A nanobody against an Imm63 family immunity protein

The target, from Burkholderiaceae, possibly one domain of the full protein: MIEATAIQDQIYKLGNRAAIPKDLLLLRTVSVGDGTPHLELKNGEFHYVIAERGLEFSRRKTTDLDNFLYWFFEAICSRFSFEYELHHRIVGQDPRRIAFAKRIELMNLINPTWAAKAQDDISSILVSSPYNDDV

The starting binder, a 120-residue nanobody: EVQLVESGGGLVQAGGSLRLSCAASGFTLILYNTYWYRQAPGKEREWVAAIIGGPYKVYADSVKGRFTISRDNSKNTVYLQMNSLKPEDTAVYYCNVQEELGGLPGGAYWGQGTQVTVSS

This is the structural model for those sequences.
């Protein structure tokens, strides 16, 4: 059974590759009441949980640490990418164009295999929700 | 059906306050990025505040310190508290939800807007 402190050490190593500040890489193991996802270790499973004040909004489960780490970094990269887009916004353009490109850039610095995974996920999103450059 | 409904707009004197609400139905707000935009007549629509990546709040420089975005997840509603209002804040204010992970058809949804008019 891997310990939360060992997972945290891996997160620091990986996040450093993209120069992500350590205070943004803190692995939460209990809900902090603000919607920040947290890890629950249960019966050999990694649970990625979004909960607030006892209300659970999302739970993803995996037995594969690599998959959990992908979810963890996907969320962080998405946050930075949409914040980046707000400061680089192009009028008349779907904001996801800039945000998705930035997400792939960041993920590639962290783990090129995850960048490929993220590209596949983005492609799937765009099938059902194509870019729309009309406001 | 996915729907965003803004309310709380009106006429207010400069220096006054208003609280805008955006009530969502058909999806759960905490799982998506939520934005407040505004558009004055003859101007391009501009963002003013956002909640992204769960709890992270971002503000445009023009409103920082005066506006506060918040979310009540039990009511599936996002708010914009606007204090120290100025005539240049006069605009139609729109709520917007942006899809990033799939599961929200169309990728983005907009409310119909609520008018805010600040008189001097």
């Amino acid at each position: 059974m891997i310990e939360a402190t060992a997972i945290q050490d891996q997160i620091y190593k990986l996040g450093n590759r993209a120069a992500i500040p350590k205070d943004l890489l803190l692995l939460r193991t209990v809900s902090v009441g603000d919607g920040t996802p947290h890890l629950e270790l249960k019966n050999g499973e990694f649970h990625y949980v979004i909960a607030e004040r006892g209300l659970e909004f999302s739970r993803r489960k995996t037995t594969d640490l690599d998959n959990f780490l992908y979810w963890f970094f996907e969320a962080i990269c998405s946050r930075f990418s949409f914040e980046y887009e707000l400061h680089h916004r192009i009028v008349g353009q779907d904001p996801r164009r800039i945000a998705f490109a930035k997400r792939i850039e960041l993920m590639n610095l962290i783990n090129p295999t995850w960048a490929a995974k993220a590209q596949d996920d983005i492609s799937s999103i765009l099938v059902s929700s194509p870019y729309n450059d009309d406001v | 059906e996915v729907q965003l409904v803004e309310s709380g707009g009106g006429l207010v004197q400069a220096g006054g306050s208003l609280r805008l609400s955006c009530a969502a139905s058909g999806f759960t707000l905490i799982l998506y990025n939520t934005y407040w935009y505004r558009q004055a007549p003859g101007k391009e629509r501009e963002w003013v505040a956002a909640i992204i990546g769960g709890p992270y709040k971002v503000y445009a420089d023009s409103v920082k310190g005066r506006f506060t975005i918040s979310r009540d997840n039990s009511k599936n509603t996002v708010y914009l508290q606007m204090n120290s209002l100025k005539p240049e804040d006069t605009a139609v204010y729109y709520c917007n939800v942006q899809e990033e992970l799939g599961g929200l058809p169309g990728g983005a949804y907009w409310g119909q807007g609520t008018q805010v008019t600040v008189s001097s």

Numbering is sequential along each chain and follows no antibody scheme. All structures and effects on binding described here are computed predictions, not laboratory measurements.

The site on the target spans a helical face bearing Ser78, Arg79, Phe82, Glu83 and Leu86, strand residues Ile50, Glu52 and Phe57, and neighbouring loops. At the outset, the binder's CDR1 lies mainly against the strands, while CDR2 meets target Asp34 and the helical face. CDR3 reaches target Glu74, Ser78, Phe82, Arg103 and Ser129, and framework residues meet target Glu52, Leu86, Arg89 and Val91.

Substitutions are always in the binder. Each mutant is built on and compared with the reference, the best design so far, which is initially the starting nanobody.

1. Leu101Gly is predicted to leave binding about the same. The CDR3 leucine packs against target Glu74, whereas glycine only grazes Glu74, Ser78 and Arg103. A hydrocarbon side chain beside an acidic residue apparently contributes little here. The reference is unchanged.

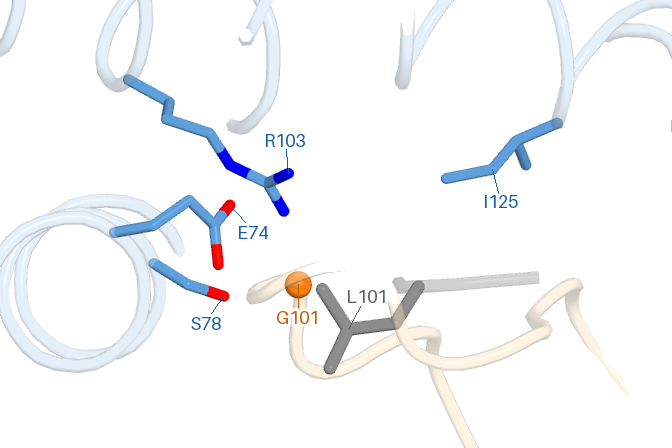
Leu101Gly near target Glu74, Ser78 and Arg103, with the old side chain in gray, the new in orange and target residues in blue. Here and below, any dashes link polar atoms that lie close in one sampled model; some don't hold up in repeat predictions, and the text doesn't count them.

2. Ile52Tyr/Pro55Lys/Leu104Gln is predicted to weaken binding. In CDR2, Tyr52 adds target Arg79 to isoleucine's contact with Glu83, but Lys55 trades proline's packing on target Asp34 for a potentially repulsive position near target Arg28. Gln104 finds no lasting partner. The pose shifts, forming new contacts but parting binder Val58 from target Leu86 and binder Glu100 from target Phe82. No single cause can be assigned, and the mutant is dropped.

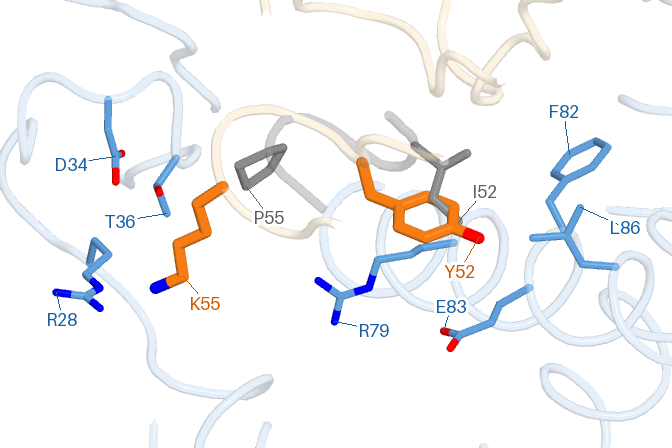
Ile52Tyr and Pro55Lys with target Arg28, Asp34, Arg79 and Glu83.

3. With Ile52Pro/Leu101Ile/Leu104Ile, the modelled interface deteriorates sharply. The original residues pack on target Glu83, pack on Glu74 and brush Ser129, respectively, but the mutant cannot be placed reliably enough to read new contacts. Proline restricts the backbone and removes its amide hydrogen, so distortion of CDR2 is one untested possibility. The reference stands.

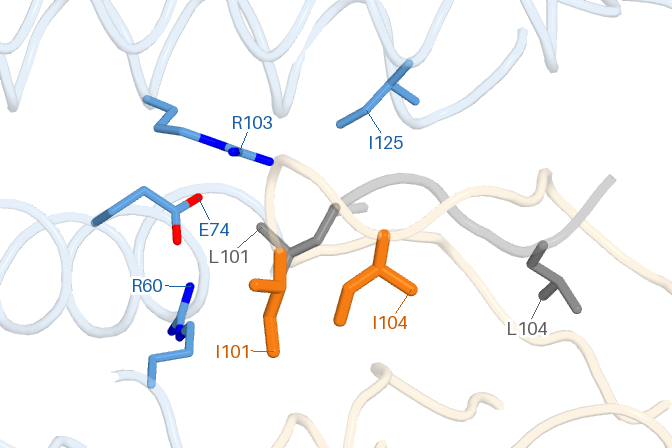
Leu101Ile and Leu104Ile with target Arg60, Glu74, Arg103 and Ile125.

4. Ala50Asn/Pro55Tyr/Glu100Tyr is predicted to weaken binding greatly. Glu100 in CDR3 hydrogen-bonds to target Ser78, packs on Phe82 and forms a salt bridge with Arg103; the uncharged tyrosine gives these up to rest on Ala75. Tyr55 leaves target Asp34, and Asn50, like alanine, hardly reaches target Leu86. Binder Trp47 also loses its hydrogen bond to the Leu86 backbone. Removing the carboxylate is a plausible cause, though not an isolated one. Nothing is retained.

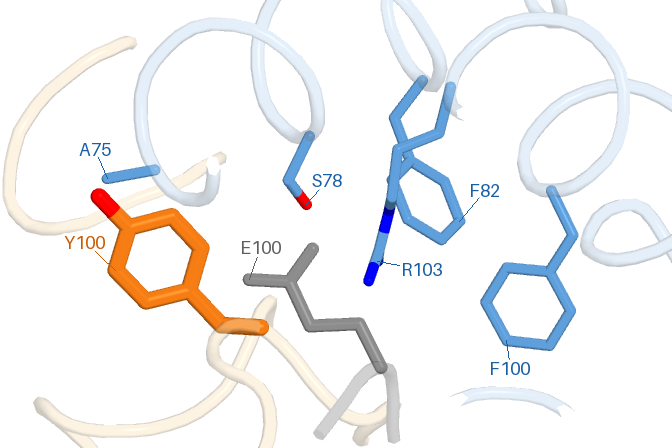
Glu100Tyr with target Ala75, Ser78, Phe82 and Arg103.

5. Pro55Ala alone is predicted to weaken binding. The proline ring in CDR2 rests against target Asp34, which the smaller alanine only skims. Proline therefore suits this setting better than alanine, although the faded contact need not be the whole reason. The reference keeps Pro55.

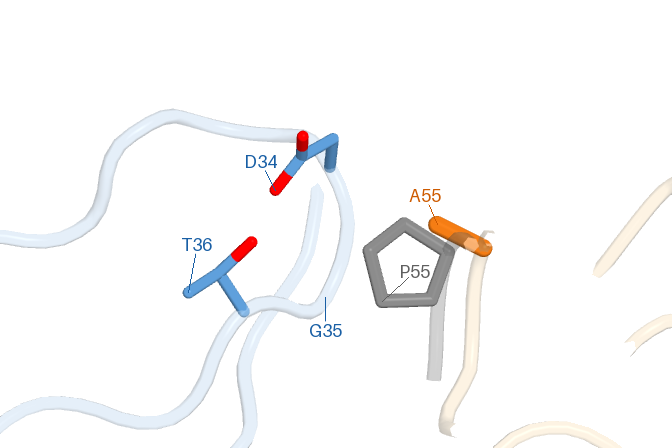
Pro55Ala beside target Asp34, Gly35 and Thr36.

6. Ile52Leu/Gly53Phe/Gly107Pro is predicted to strengthen binding. Leu52 keeps the contact with target Glu83 and also reaches Phe82. Where Gly53 only brushed target Arg79, phenylalanine packs on Pro37 and Ala75. In CDR3, Pro107 replaces a backbone hydrogen bond to target Ser129 with packing, while binder Glu44 loses touch with target Val91. Added nonpolar contact from CDR2 may explain the gain, but the substitutions share the credit. This mutant becomes the reference.

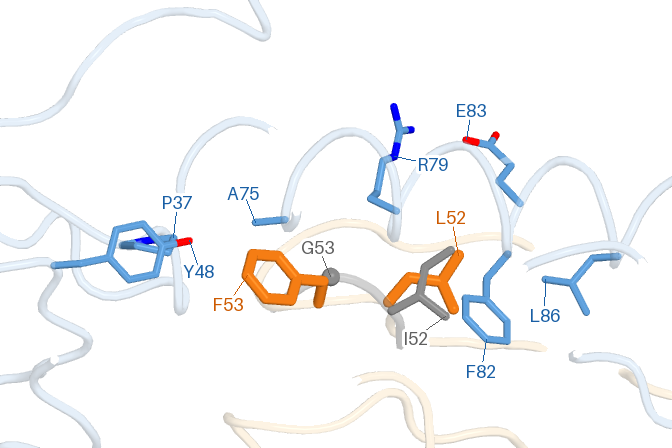
Ile52Leu and Gly53Phe with target Pro37, Ala75, Phe82 and Glu83.

7. Under Tyr56Ile, the modelled interface deteriorates severely. Both residues pack against target Arg79 from CDR2, and the only contact lost is a distant one, between binder Ile30 and target Ile50. The contacts do not account for so large an effect. A flat aromatic ring may simply suit arginine's guanidinium group better than a branched aliphatic chain does. Tyr56 stays.

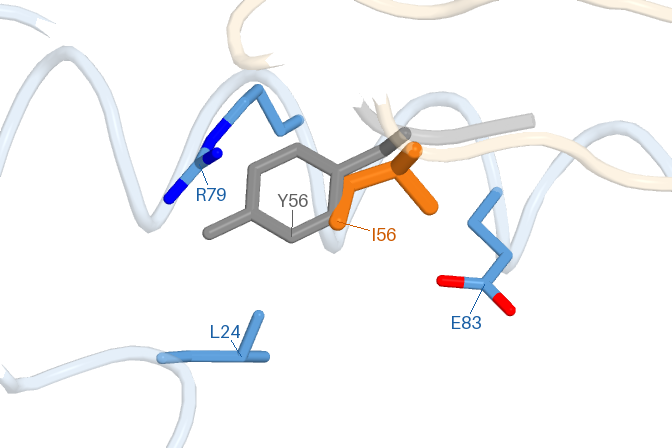
Tyr56Ile with target Leu24, Arg79 and Glu83.

8. Pro55Val/Glu100Met/Leu104Pro is predicted to weaken binding substantially. Val55 preserves packing on target Asp34 and adds Thr36, while position 104 loses only a faint touch on target Ser129. Met100, however, retains none of glutamate's interactions with target Ser78, Phe82 and Arg103. Methionine has the reach but lacks the charge, which again casts suspicion on position 100. The mutant is discarded.

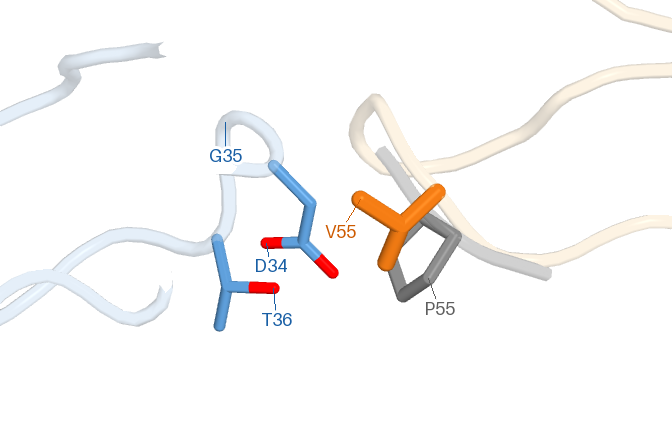
Pro55Val beside target Asp34, Gly35 and Thr36.

9. For Ile30Thr, the prediction is weaker binding. Isoleucine in CDR1 covers target Gly35, Ile50 and Phe57, whereas threonine holds only Phe57. Neighbouring binder Leu31 also comes away from target Ile50. This nonpolar patch seems to be poorly served by a shorter, more polar side chain, and the reference keeps Ile30.

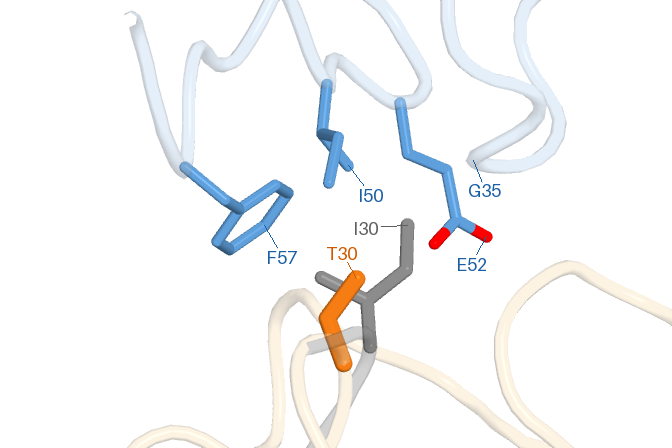
Ile30Thr with target Gly35, Ile50 and Phe57.

10. The modelled interface deteriorates drastically with Ile30Arg/Gly102Leu/Pro107His. No dependable pose emerges, so only the former contacts are known: Ile30 on target Gly35, Ile50 and Phe57, Gly102 loosely near Ile125, and Pro107 on Ser129. A long, charged arginine could be ill suited to the nonpolar patch, but either CDR3 substitution might also be responsible. None is kept.

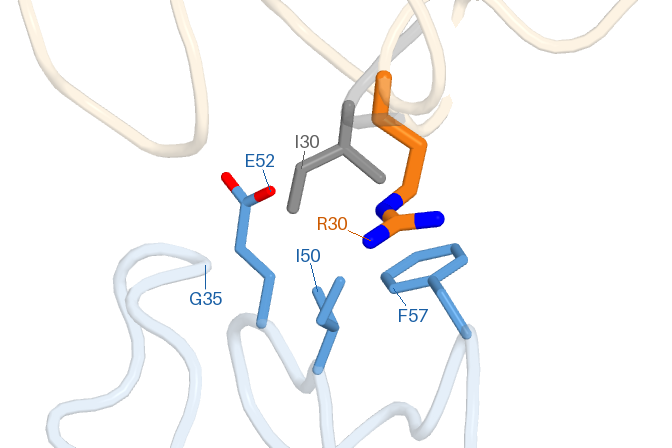
Ile30Arg with target Gly35, Ile50, Glu52 and Phe57.

11. Gly106Arg is predicted to weaken binding. The CDR3 glycine lightly touches target Ser129, and arginine makes only glancing contact with Ser129 and Arg96. Meanwhile binder Glu100 loses its packing on target Phe82. The bulky side chain may disturb the loop without gaining a useful partner. The reference is unchanged.

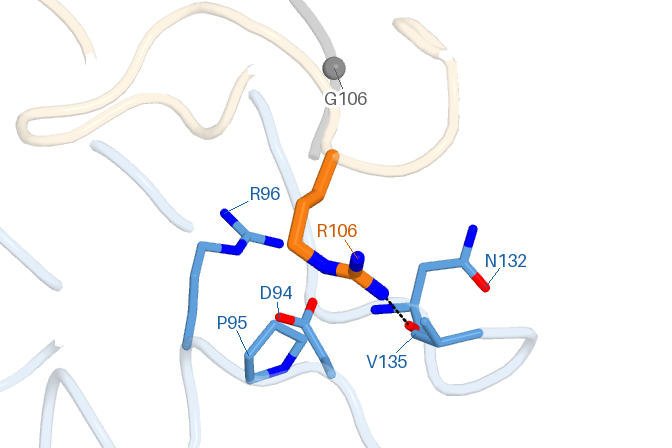
Gly106Arg near target Asp94, Pro95 and Arg96, with the old binder laid onto the new pose.

12. With Gln98Phe/Leu101Gly/Pro105Gly, all in CDR3, the modelled interface improves. Gln98 scarcely reached target Phe82 and Pro95, whereas phenylalanine packs on Phe82 and Arg96. Neither glycine holds a contact. Binder Glu100 gains packing on target Phe100 and Ile125, though it also nears the like-charged Glu74, and binder Leu31 leaves target Ile50. Since Leu101Gly was neutral earlier, better filling at 98 or a freer backbone at 105 is the likelier cause. This is the new reference.

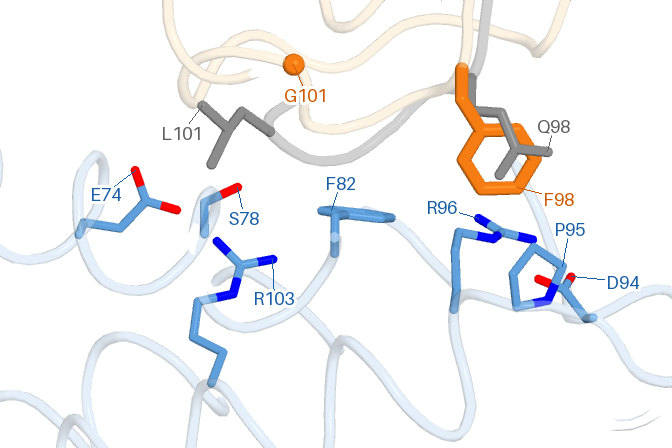
Gln98Phe and Leu101Gly with target Glu74, Phe82, Pro95 and Arg96.

13. Phe98Leu is predicted to strengthen binding. Leucine remains on target Phe82 but packs on Pro95 in place of Arg96, and binder Glu100 lets go of target Ile125. With no overall gain in contacts, the advantage probably lies in shape: the smaller aliphatic group may settle more easily between the phenyl and proline rings. The mutant takes over as the reference.

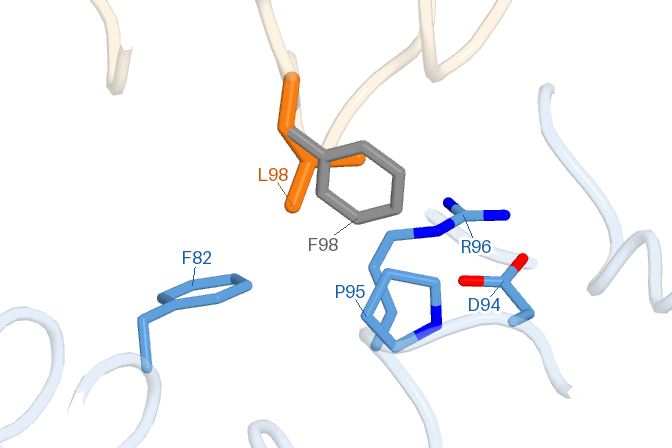
Phe98Leu with target Phe82, Pro95 and Arg96.

14. Thr28Ala/Phe53Tyr/Pro55Asp makes little difference to predicted binding. Ala28 in CDR1 packs on target Phe57 as threonine does. Tyr53 keeps target Ala75 but loses Pro37, Asp55 only grazes target Asp34, and binder Trp47 gains packing on target Arg89. Given the cost of Pro55Ala, the tolerance of aspartate is not explained by these contacts; compensation or the altered background may be involved. The reference stands.

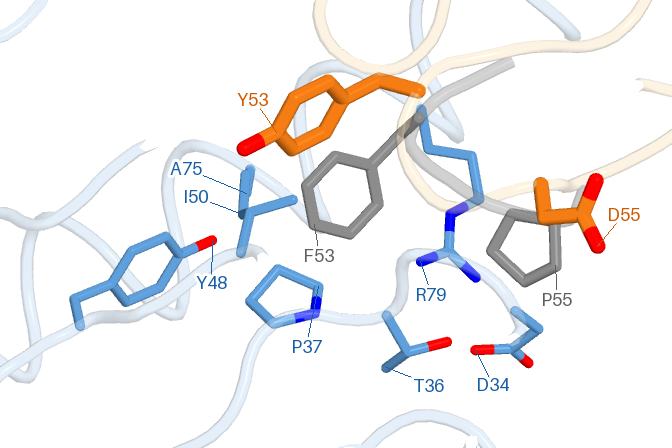
Phe53Tyr and Pro55Asp with target Asp34, Pro37 and Ala75.

15. The modelled interface is essentially unchanged by Thr28Ile/Phe53Asn/Lys57Thr. Position 28 still rests on target Phe57, and binder position 57 has no stable partner before or after. Asn53 gives up target Pro37 but hydrogen-bonds to the Ala75 backbone and packs on Ala75 and Arg79. A polar interaction can apparently stand in for the aromatic ring. The substitutions are not carried forward.

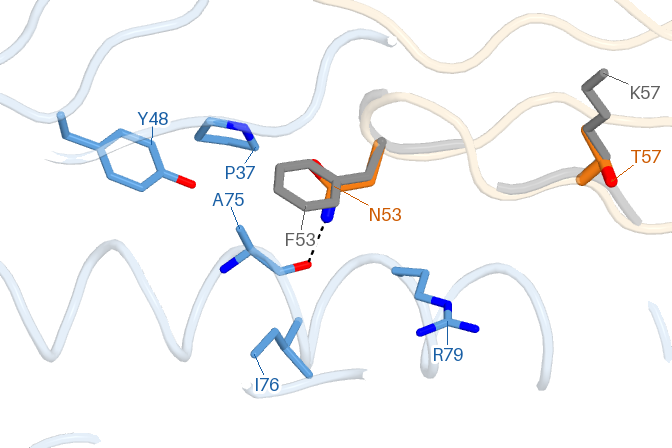
Phe53Asn and Lys57Thr with target Pro37, Ala75 and Arg79.

16. Thr28Ile/Leu52Ile/Leu98Gln is predicted to weaken binding by a wide margin. Ile28, tolerated in the preceding mutant, keeps its contact with target Phe57. The other substitutions restore starting residues: Ile52 moves from target Phe82 and Glu83 to Arg79, and Gln98 loses target Phe82 and Pro95. Despite new contacts from binder Leu31 and Arg71, withdrawing both leucines from Phe82 seems costly, though their shares cannot be separated. The mutant is dropped.

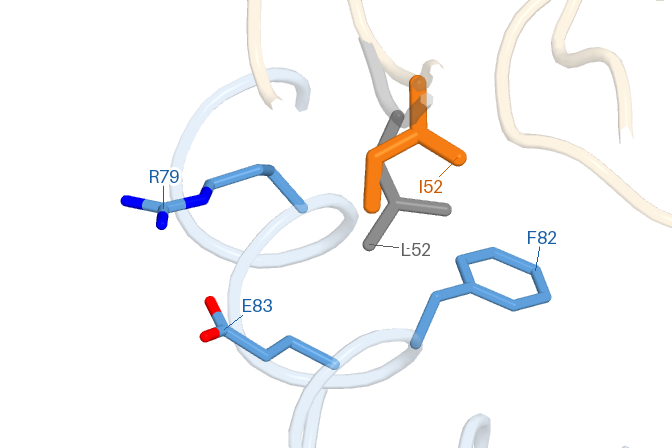
Leu52Ile with target Arg79, Phe82 and Glu83.

17. With Asn33Arg/Gly54His/Glu100Thr, the modelled interface deteriorates greatly. Asn33 and Gly54 had only faint contacts, whereas Arg33 hydrogen-bonds to target Ser78 and packs on Phe82, and His54 bonds to the target Gly35 backbone and packs around it. Yet the short Thr100 loses all of glutamate's interactions, including the salt bridge to target Arg103. Binder Ile30 and Phe53 also lose target Gly35 and Pro37, respectively. New contacts evidently need not repay those lost. The reference stands.

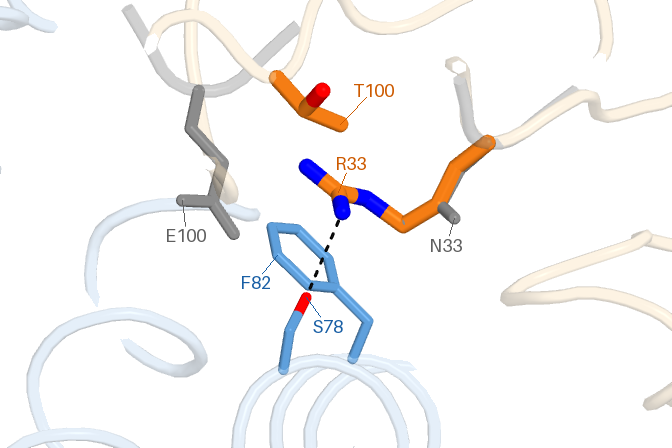
Glu100Thr and Asn33Arg with target Ser78 and Phe82, the old binder laid onto the new pose.

18. Gly102Lys has no appreciable effect on predicted binding. The CDR3 glycine only brushes target Ser129, and lysine makes no lasting contact. Its charged side chain probably faces solvent. The reference keeps glycine.

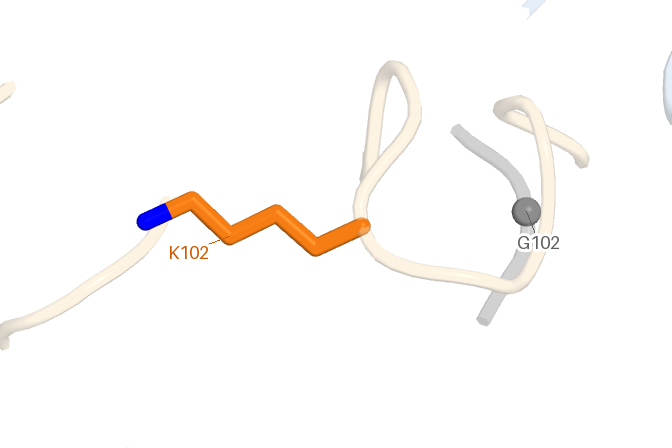
Gly102Lys, with the old binder laid onto the new pose and no target residue close enough to draw.

The best design overall is mutant 13, which differs from the start by Ile52Leu/Gly53Phe/Gln98Leu/Leu101Gly/Pro105Gly/Gly107Pro. Its interface is modelled with confidence, and it is predicted to bind far more strongly than the starting nanobody.

Its sequence is: EVQLVESGGGLVQAGGSLRLSCAASGFTLILYNTYWYRQAPGKEREWVAAILFGPYKVYADSVKGRFTISRDNSKNTVYLQMNSLKPEDTAVYYCNVLEEGGGLGGPAYWGQGTQVTVSS

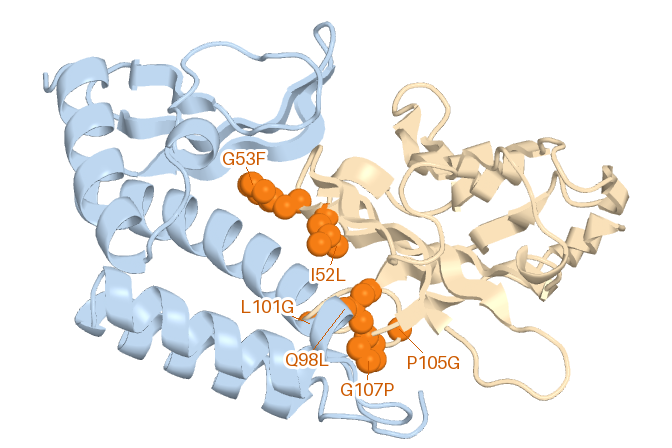
The final complex, with the target in pale blue, the binder in pale orange and side chains that differ from the start as orange spheres.

Against this target, the predictions favor nonpolar packing around Phe82, supplied by binder Leu52 and Leu98, with leucine preferred to phenylalanine at 98. They also favor glutamate at binder position 100, paired with target Ser78 and Arg103. Every mutant replacing it fares much worse, although each carries other substitutions. Single substitutions support isoleucine at 30 for the patch around target Phe57, tyrosine at 56 against target Arg79, and proline over alanine at 55. Binder Tyr35, Tyr37, Trp47, Val58 and Asn73 complete the interface at target Leu86, Arg89 and Glu52, but are never varied.

There is latitude at binder positions 28, 101 and 102, and at 53, where aromatic residues or asparagine can meet target Ala75. The predictions discourage a small polar residue at 30, isoleucine at 56, arginine at 106, and any change that gains peripheral contacts while giving up the packing on target Phe82 or the salt bridge to Arg103.